Nanobody design against a WGR domain-containing protein

The target is a WGR domain-containing protein from Candidatus Competibacteraceae bacterium.

Target sequence: MQSTPHTQPTTMIYAVDTWQHLRWHKDTRYYDAQLHQDLWGQWVLTCAWGRRNSKLGQVRHTPCETYQQGLDLLQATIKRRKQRGYVLVES

Starting nanobody, numbered sequentially along the chain: QVQLVESGGGLVQAGGSLRLSCAASERTISDYPVGWFRQAPGKEREFVAAISGSGGRADYADSVKGRFTISRDNNKNTISLQMNSLKPEDTAVYYCAAEEITLFVGGLRVELHWGQGTQVTVSS

The predicted pose of the binder on its target:
């Protein structure tokens, strides 16, 4: 498979005011999803879940090629949380 | 919360060298990705270099590749940027940054930590 074209950032903008942070609860559990940029400017959907009264939990990072792809992944996450009975408590 | 303080900036003639240092305090940054960014007056903050938590991957902006070297010393909790063959277009305030992603009780925290910046001025 041919490698993707090399794209070099000459000016990298951190658009923190466009980052998304959604949080859900179900009984004693939480699910947290954040669309943010890493240091390289890559959009990442970072999800975390666990018990609401514990610092123990799981974290998953999903790199996104674009902000829009991140929004699409986040929308899918919103649908899945609703289907599983989670209630959105922060957005 | 980690605090970052840059040093080593100054005035240098074109073709010269400077070494920037970034000291981290309050917490170790040994596993965090860290980087250097710069901002000239009236422009957006731009990526210069970043290095992974392990130190095994470093990436550079095209404009500085071959001239700048990022490094980290986890024992001293510091990040450095060696800048060689400096050009007037390298003039900017240089910022150290670290990415922190931390589980806390019942949640996740994602933060970019920035230093206060150090001025680098390259005269022709």
């Amino acid at each position: 498979m041919q490698s993707t074209p090399h794209t070099q950032p000459t000016t990298m903008i951190y658009a923190v005011d466009t980052w998304q942070h959604l949080r859900w609860h179900k009984d004693t559990r939480y699910y947290d999803a954040q669309l943010h940029q890493d240091l390289w400017g890559q959009w990442v959907l970072t999800c975390a879940w666990g018990r609401r009264n514990s610092k123990l939990g799981q974290v998953r990072h999903t790199p996104c090629e674009t902000y829009q792809q991140g929004l699409d992944l986040l929308q899918a996450t919103i649908k899945r949380r609703k289907q599983r009975g989670y209630v959105l408590v922060e957005s | 919360q980690v605090q970052l303080v840059e040093s080593g900036g100054g005035l240098v003639q074109a073709g010269g060298s400077l070494r920037l240092s970034c000291a981290a305090s309050e917490r170790t940054i040994s596993d965090y990705p860290v980087g250097w960014f710069r901002q000239a007056p009236g422009k957006e903050r731009e990526f210069v270099a970043a290095i992974s938590g392990s130190g095994g991957r470093a990436d550079y902006a095209d404009s500085v590749k071959g001239r700048f070297t990022i490094s980290r010393d986890n024992n001293k909790n510091t990040i450095s940027l060696q800048m060689n063959s400096l050009k007037p277009e390298d003039t900017a305030v240089y910022y150290c940054a670290a990415e922190e992603i931390t589980l806390f009780v019942g949640g996740l925290r994602v933060e970019l930590h920035w230093g206060q910046g150090t001025q680098v001025t390259v005269s022709s």

Nothing here is measured; all structures and outcomes are computed predictions.

Round 1. The predicted outcome of the binder edits Ala50Trp, Ser52Tyr, Glu99Asn and Gly106Val is a large loss against the parent, here the starting design. In the parent, Ala50 rests on target Trp40, Ser52 grazes it, Glu99 meets target Asp38, and the Gly106 backbone hydrogen-bonds to target Arg23 and Ser54. The variant cannot be placed reliably. Crowding around Trp40 is plausible, but no single edit can be blamed.

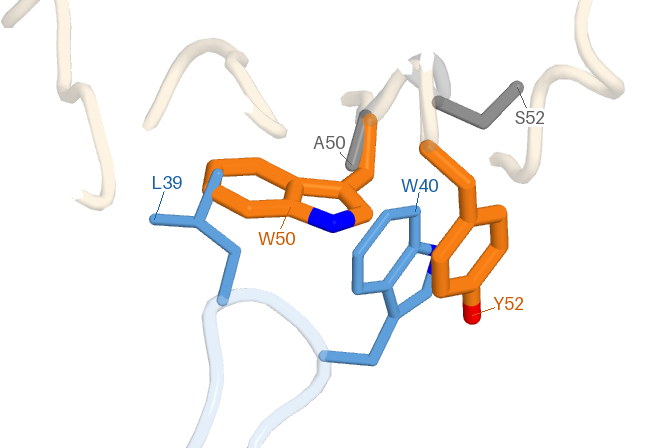
Ser52Tyr and Ala50Trp are laid onto the parent's pose beside target Leu39 and Trp40, with old side chains gray, new ones orange and target residues blue. Here and below, any dashes link polar atoms that lie close in one sampled model; only those that persist from model to model count as bonds in the text.

Round 2. The Leu103Val and Gly106Val variant is predicted to bind far less tightly than the parent. The parent's Leu103, in CDR3, lies against target Gly57 and Val59, while the variant has no dependable pose. Valine shortens the reach at 103 and restricts the backbone at 106, and either could matter.

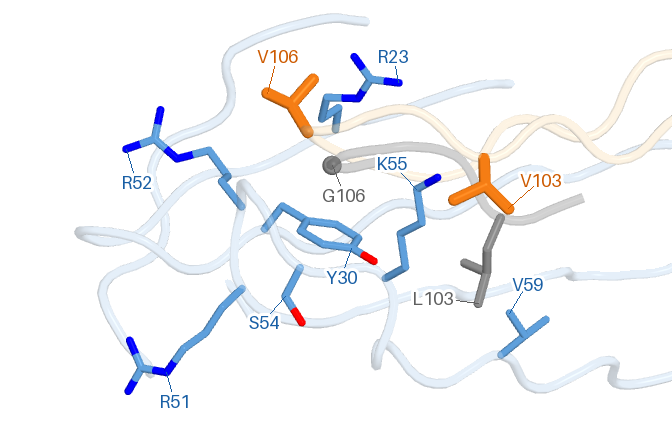
Gly106Val and Leu103Val are shown with target Arg23, Tyr30, Ser54 and Val59.

Round 3. For Val34Thr with Gly106Asn, the computed call is weaker binding. Binder residue 34 only brushes target Leu39 in either form. Asn106 keeps the backbone hydrogen bond to target Arg23 but bonds to the backbone of target Asn53 instead of Ser54. The binder's Leu108 backbone also trades target Gln34 for His21, suggesting an unfavorable shift of the loop.

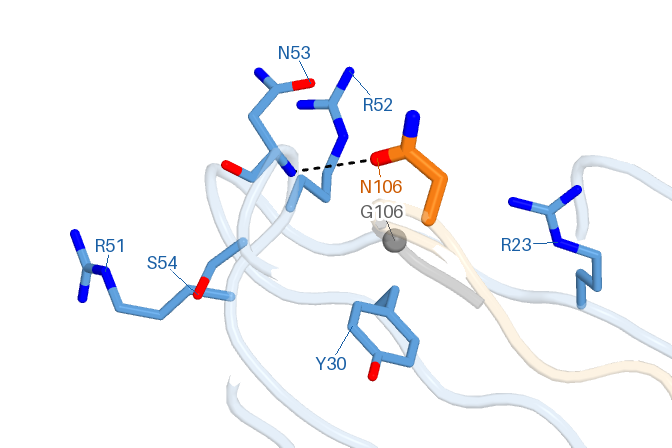
Gly106Asn is shown with target Arg23, Asn53 and Ser54.

Round 4. The expected effect of Glu99Asp, Val105Gly, Gly106Ser and Leu112Phe on target engagement is a large loss. The parent's Val105 touches target Asn53 and Ser54, and its Leu112 sits among target Tyr14, Trp19 and Leu39. With no trustworthy placement of the variant, the contacts cannot explain the loss.

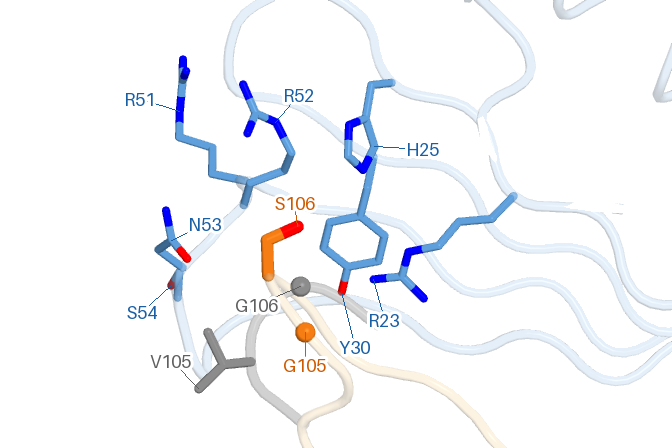
Gly106Ser and Val105Gly appear beside target Arg23, Arg52, Asn53 and Ser54.

Round 5. The Gly107Arg variant is predicted to bind more tightly and becomes the parent. Glycine makes only glancing contact with target Arg23, Tyr30 and Asp32. Arginine lies along target Arg23 and forms a salt bridge with target Glu90, which appears to outweigh having like charges close together. Binder Leu103 also gains contact with target Tyr30 and Ala48.

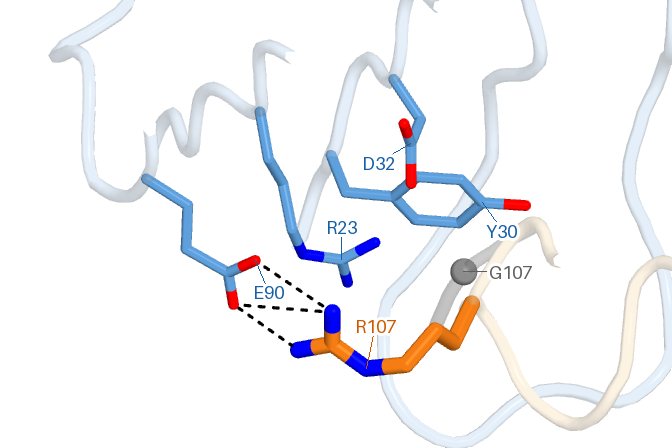
Gly107Arg is shown with target Arg23, Tyr30, Asp32 and Glu90.

Round 6. For Gly106Ser with Leu112Ile, predicted binding improves, and both edits are carried forward. Ser106 keeps the backbone bond to target Arg23, and adds packing against target Tyr30 and Arg52 and hydrogen bonds to the target backbone at Asn53 and Ser54. Ile112 holds target Tyr14 and Trp19 and regains Leu39. The binder's Leu108 loses its backbone bond to target Asp32. Either edit could supply the gain.

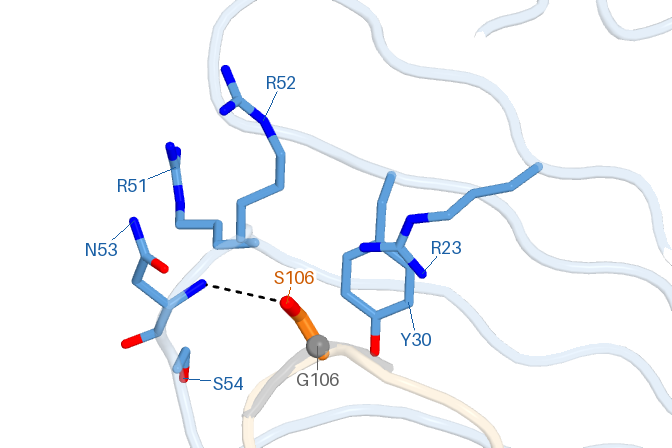
Gly106Ser appears among target Arg23, Tyr30, Arg52, Asn53 and Ser54.

Round 7. The modelled outcome of Pro33Asp, Glu99Leu, Phe104Arg and Val105Gly is an improvement, and all four enter the parent. Asp33 keeps proline's contact with target Trp40 and adds Leu39. Leu99 stays against target Asp38 and Leu39, giving up a hydrogen bond to the latter's backbone but perhaps relieving repulsion between acidic side chains. Neither Arg104 nor Gly105 holds a steady contact. Binder Ser106 exchanges its bonds to target Asn53 and Ser54 for a side-chain bond to Arg23. The credit belongs to the set.

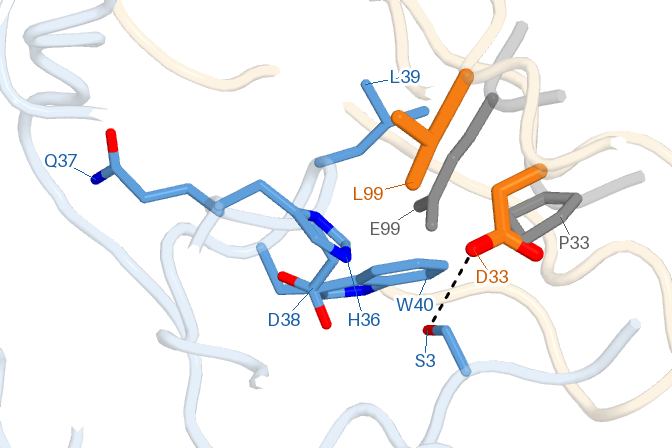
Glu99Leu and Pro33Asp are shown with target Asp38, Leu39 and Trp40.

Round 8. The Ser54Asn and Ser106Gly variant is expected to bind about as tightly as the parent, which stays. Binder residue 54 skims target Met1 and Gln2 either way. Gly106 gives up serine's side-chain contacts but retains the backbone bond to target Arg23, suggesting that the side chain is dispensable in this setting.

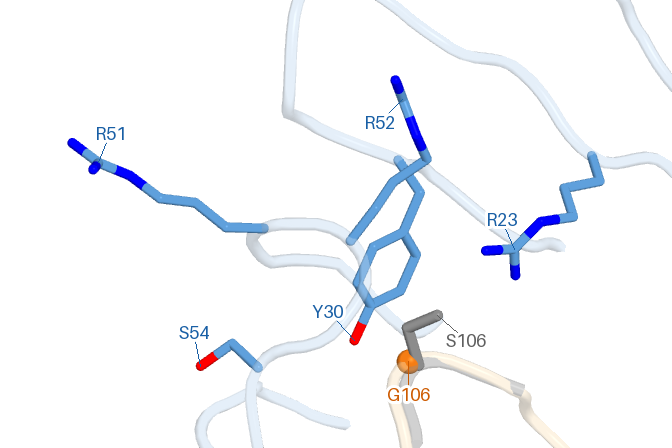
Ser106Gly is shown with target Arg23, Tyr30 and Arg52.

Round 9. For Gly35Phe, Ile51Leu, Ser52Ile and Ser54Asn, the computed call is much weaker binding. The original residues sit at the fringe of target Leu39, Trp40 and the N-terminus, and the variant finds no reliable pose. There may be too little room for the added bulk, though the cause is unresolved.

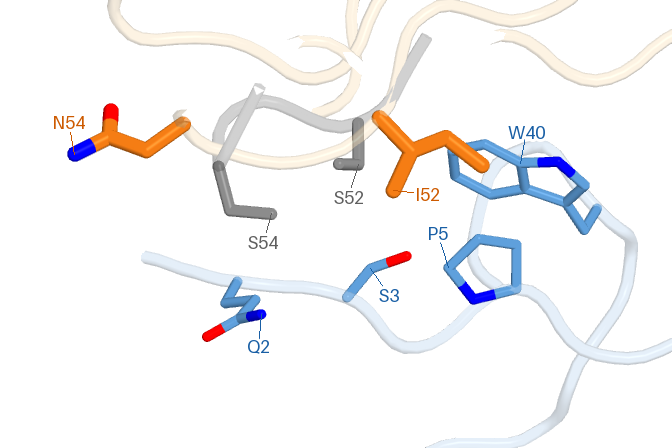
Ser52Ile and Ser54Asn are laid onto the parent's pose near target Gln2, Ser3, Pro5 and Trp40.

Round 10. The predicted result of Leu103Val with Leu108Ile is a large loss. Leu103 covers target Tyr30, Ala48, Gly57 and Val59, a patch the shorter valine hardly reaches. Ile108 stays on target Asp32, Thr46 and Ala48 and adds Cys47, but its backbone bond moves from Gln34 to Asp32. Lost hydrophobic packing at 103 is a likely contributor, although it is not isolated.

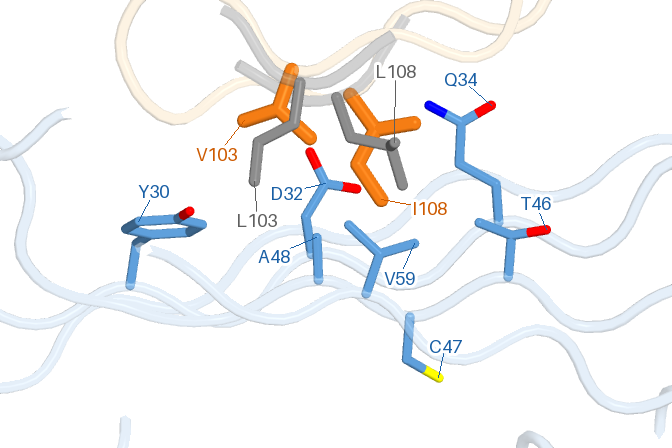
Leu108Ile and Leu103Val appear with target Tyr30, Asp32, Gln34, Ala48 and Val59.

Round 11. The Asp33Ile and Ile101Val variant is modelled as binding far less tightly than the parent. Ile33 still meets target Leu39 and Trp40. Ile101 leans on target Met1 and His61, whereas valine only grazes His36, Thr46 and His61. The hydrogen bond from binder Asp59 to target Trp40 also disappears, so the disturbance seems to spread beyond the edited sites.

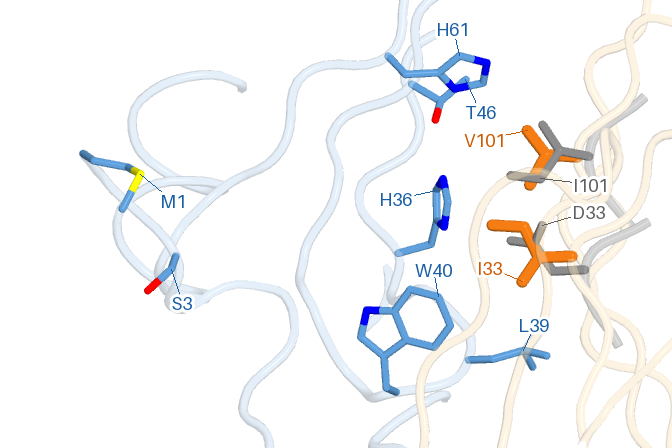
Asp33Ile and Ile101Val are shown with target Met1, Leu39, Trp40 and His61.

Round 12. For Leu103Tyr, predicted binding is greatly weakened. Tyrosine keeps target Ala48 and Val59 and adds Gln58, but leaves Tyr30 and Gly57. Binder Ser106 loses its hydrogen bonds to target Arg23, while new ones link binder Gly105 to target Ser54 and binder Arg107 to target His21. The larger, more polar side chain seems to push CDR3 into a poorer arrangement.

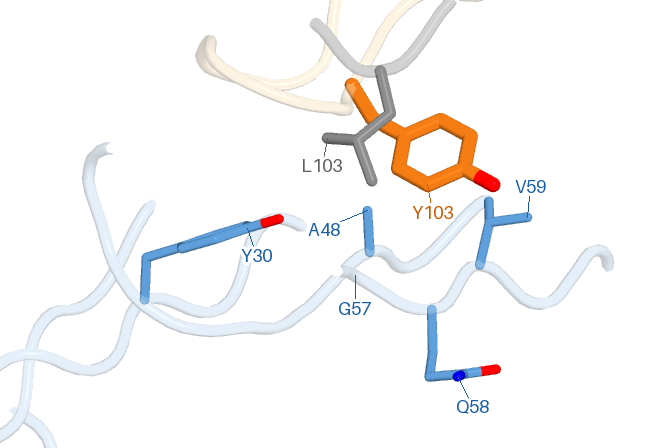
Leu103Tyr is shown with target Tyr30, Ala48, Gly57, Gln58 and Val59.

Round 13. The computed outcome of Asp33Tyr for target engagement is a large loss. Tyrosine touches target Leu39 but no longer Trp40, and added packing elsewhere, such as binder Val110 on target Trp19, does not compensate. The ring may be too bulky beside this target loop.

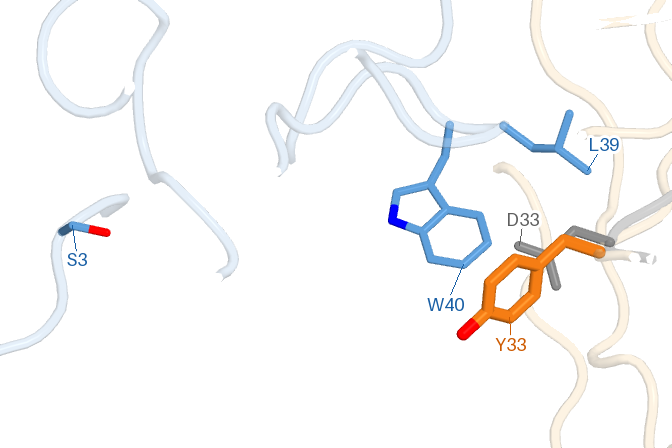
Asp33Tyr appears beside target Ser3, Leu39 and Trp40.

Round 14. The Leu108Asn variant is predicted to bind much less tightly than the parent. Leucine spans the target's strands at Asp32, Gln34, Thr46 and Ala48, with a backbone bond to Gln34; asparagine retains only Asp32. Binder Leu103 also slips off target Tyr30 and Gly57. Since the two side chains are similar in size, the loss suggests a need for nonpolar surface here.

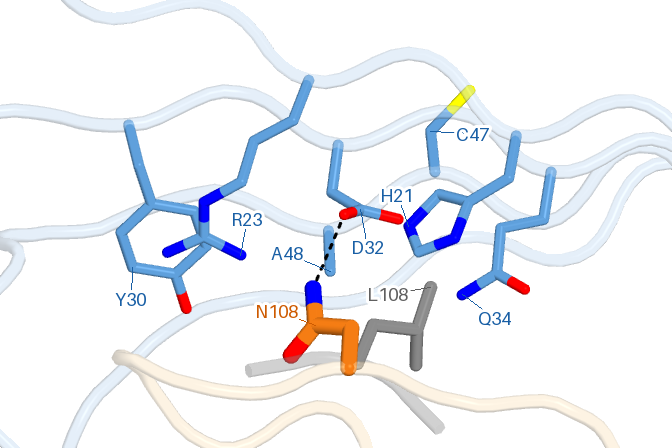
Leu108Asn is shown with target Tyr30, Asp32, Gln34 and Ala48.

Round 15. For Asp33Ile alone, the computed call is far weaker binding. Isoleucine meets target Leu39 and Trp40 as aspartate does, and although binder Glu44 leaves target Ile13, the contacts do not explain so large a drop. This edit could account for round 11 by itself, leaving the cost of Ile101Val unknown.

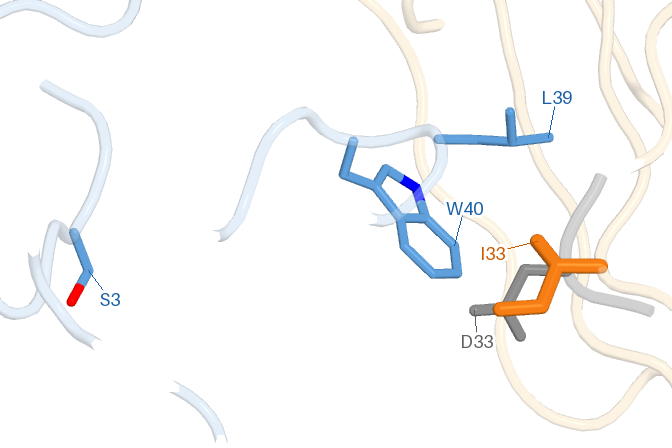
Asp33Ile is shown with target Ser3, Leu39 and Trp40.

Round 16. The expected effect of Leu103Phe on binding is a loss, though a smaller one than with tyrosine. Phenylalanine keeps target Tyr30, Ala48 and Gly57 but drops Val59. Hydrophobicity alone appears insufficient, with a flat ring fitting this patch less well than leucine.

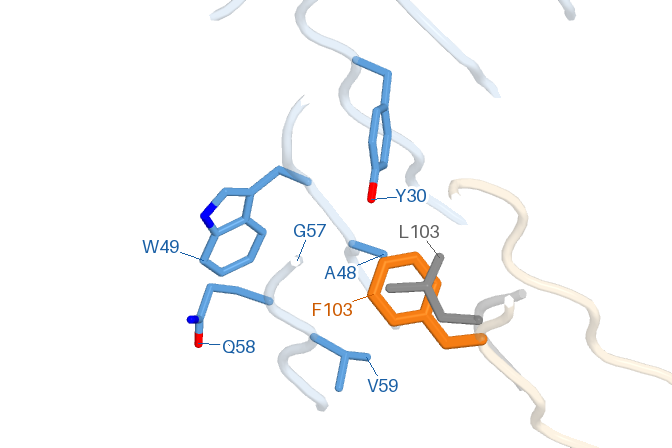
Leu103Phe appears among target Tyr30, Ala48, Gly57 and Val59.

Round 17. The Gly35Ile and Ser52Gly variant is predicted to bind far less tightly than the parent. Ile35 presses on target Met12 and Leu39, where glycine only brushes Leu39, and Gly52 loses serine's faint contact with target Trp40. Binder Phe37 and Ile112 both leave target Leu39, so the new bulk may displace existing packing, although the edits are not separated.

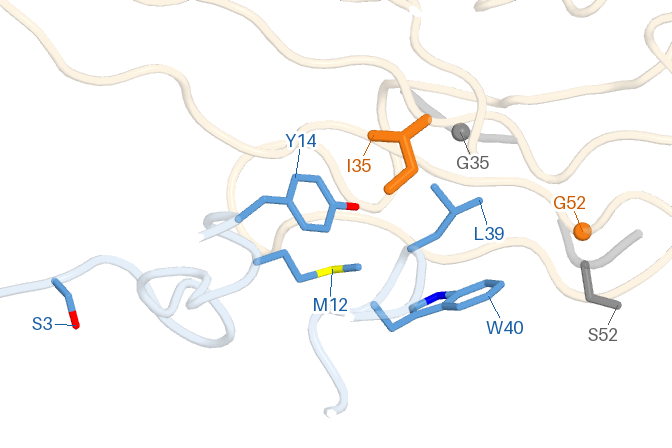
Gly35Ile and Ser52Gly are shown with target Met12, Tyr14, Leu39 and Trp40.

The best design overall comes from round 7 and is predicted to bind far better than the start. It carries Pro33Asp, Glu99Leu, Phe104Arg, Val105Gly, Gly106Ser, Gly107Arg and Leu112Ile.

Final sequence: QVQLVESGGGLVQAGGSLRLSCAASERTISDYDVGWFRQAPGKEREFVAAISGSGGRADYADSVKGRFTISRDNNKNTISLQMNSLKPEDTAVYYCAALEITLRGSRLRVEIHWGQGTQVTVSS

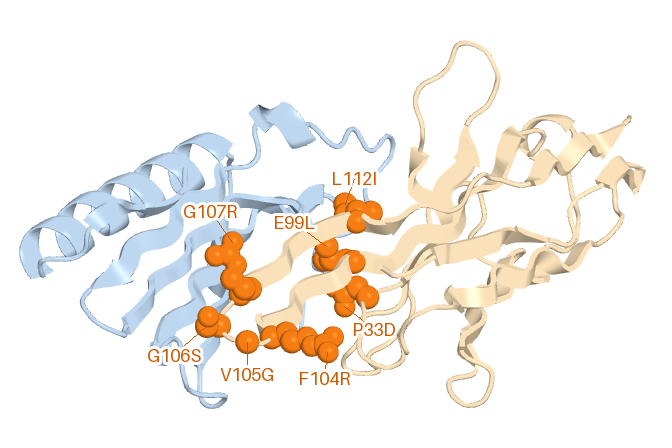
The whole final complex shows the target in pale blue and the binder in pale orange, with side chains that differ from the start as orange spheres.

The predictions favor a binder whose CDR3 lays aliphatic side chains across the target's strands. Leucine is preferred at 103, over target Tyr30, Ala48 and Val59, and at 108, over target Asp32, Gln34, Thr46 and Ala48, with binder Ile101 and Val110 alongside. Arginine at 107, reaching target Glu90, is the only edit shown to help on its own. Position 106 accepts serine or glycine, with its backbone bonded to target Arg23.

They also favor close packing around target Leu39 and Trp40, supplied by binder Asp33, Phe37, Phe47, Ala50, Asp59 and Leu99, while binder Ile112 and Trp114 cover target Tyr14. Single edits argue against aromatic rings at 103, asparagine at 108, and isoleucine or tyrosine at 33. Larger side chains at 35, 50 and 52, valine at 103, and valine or asparagine at 106 also look unfavorable, but that evidence comes only from combined edits.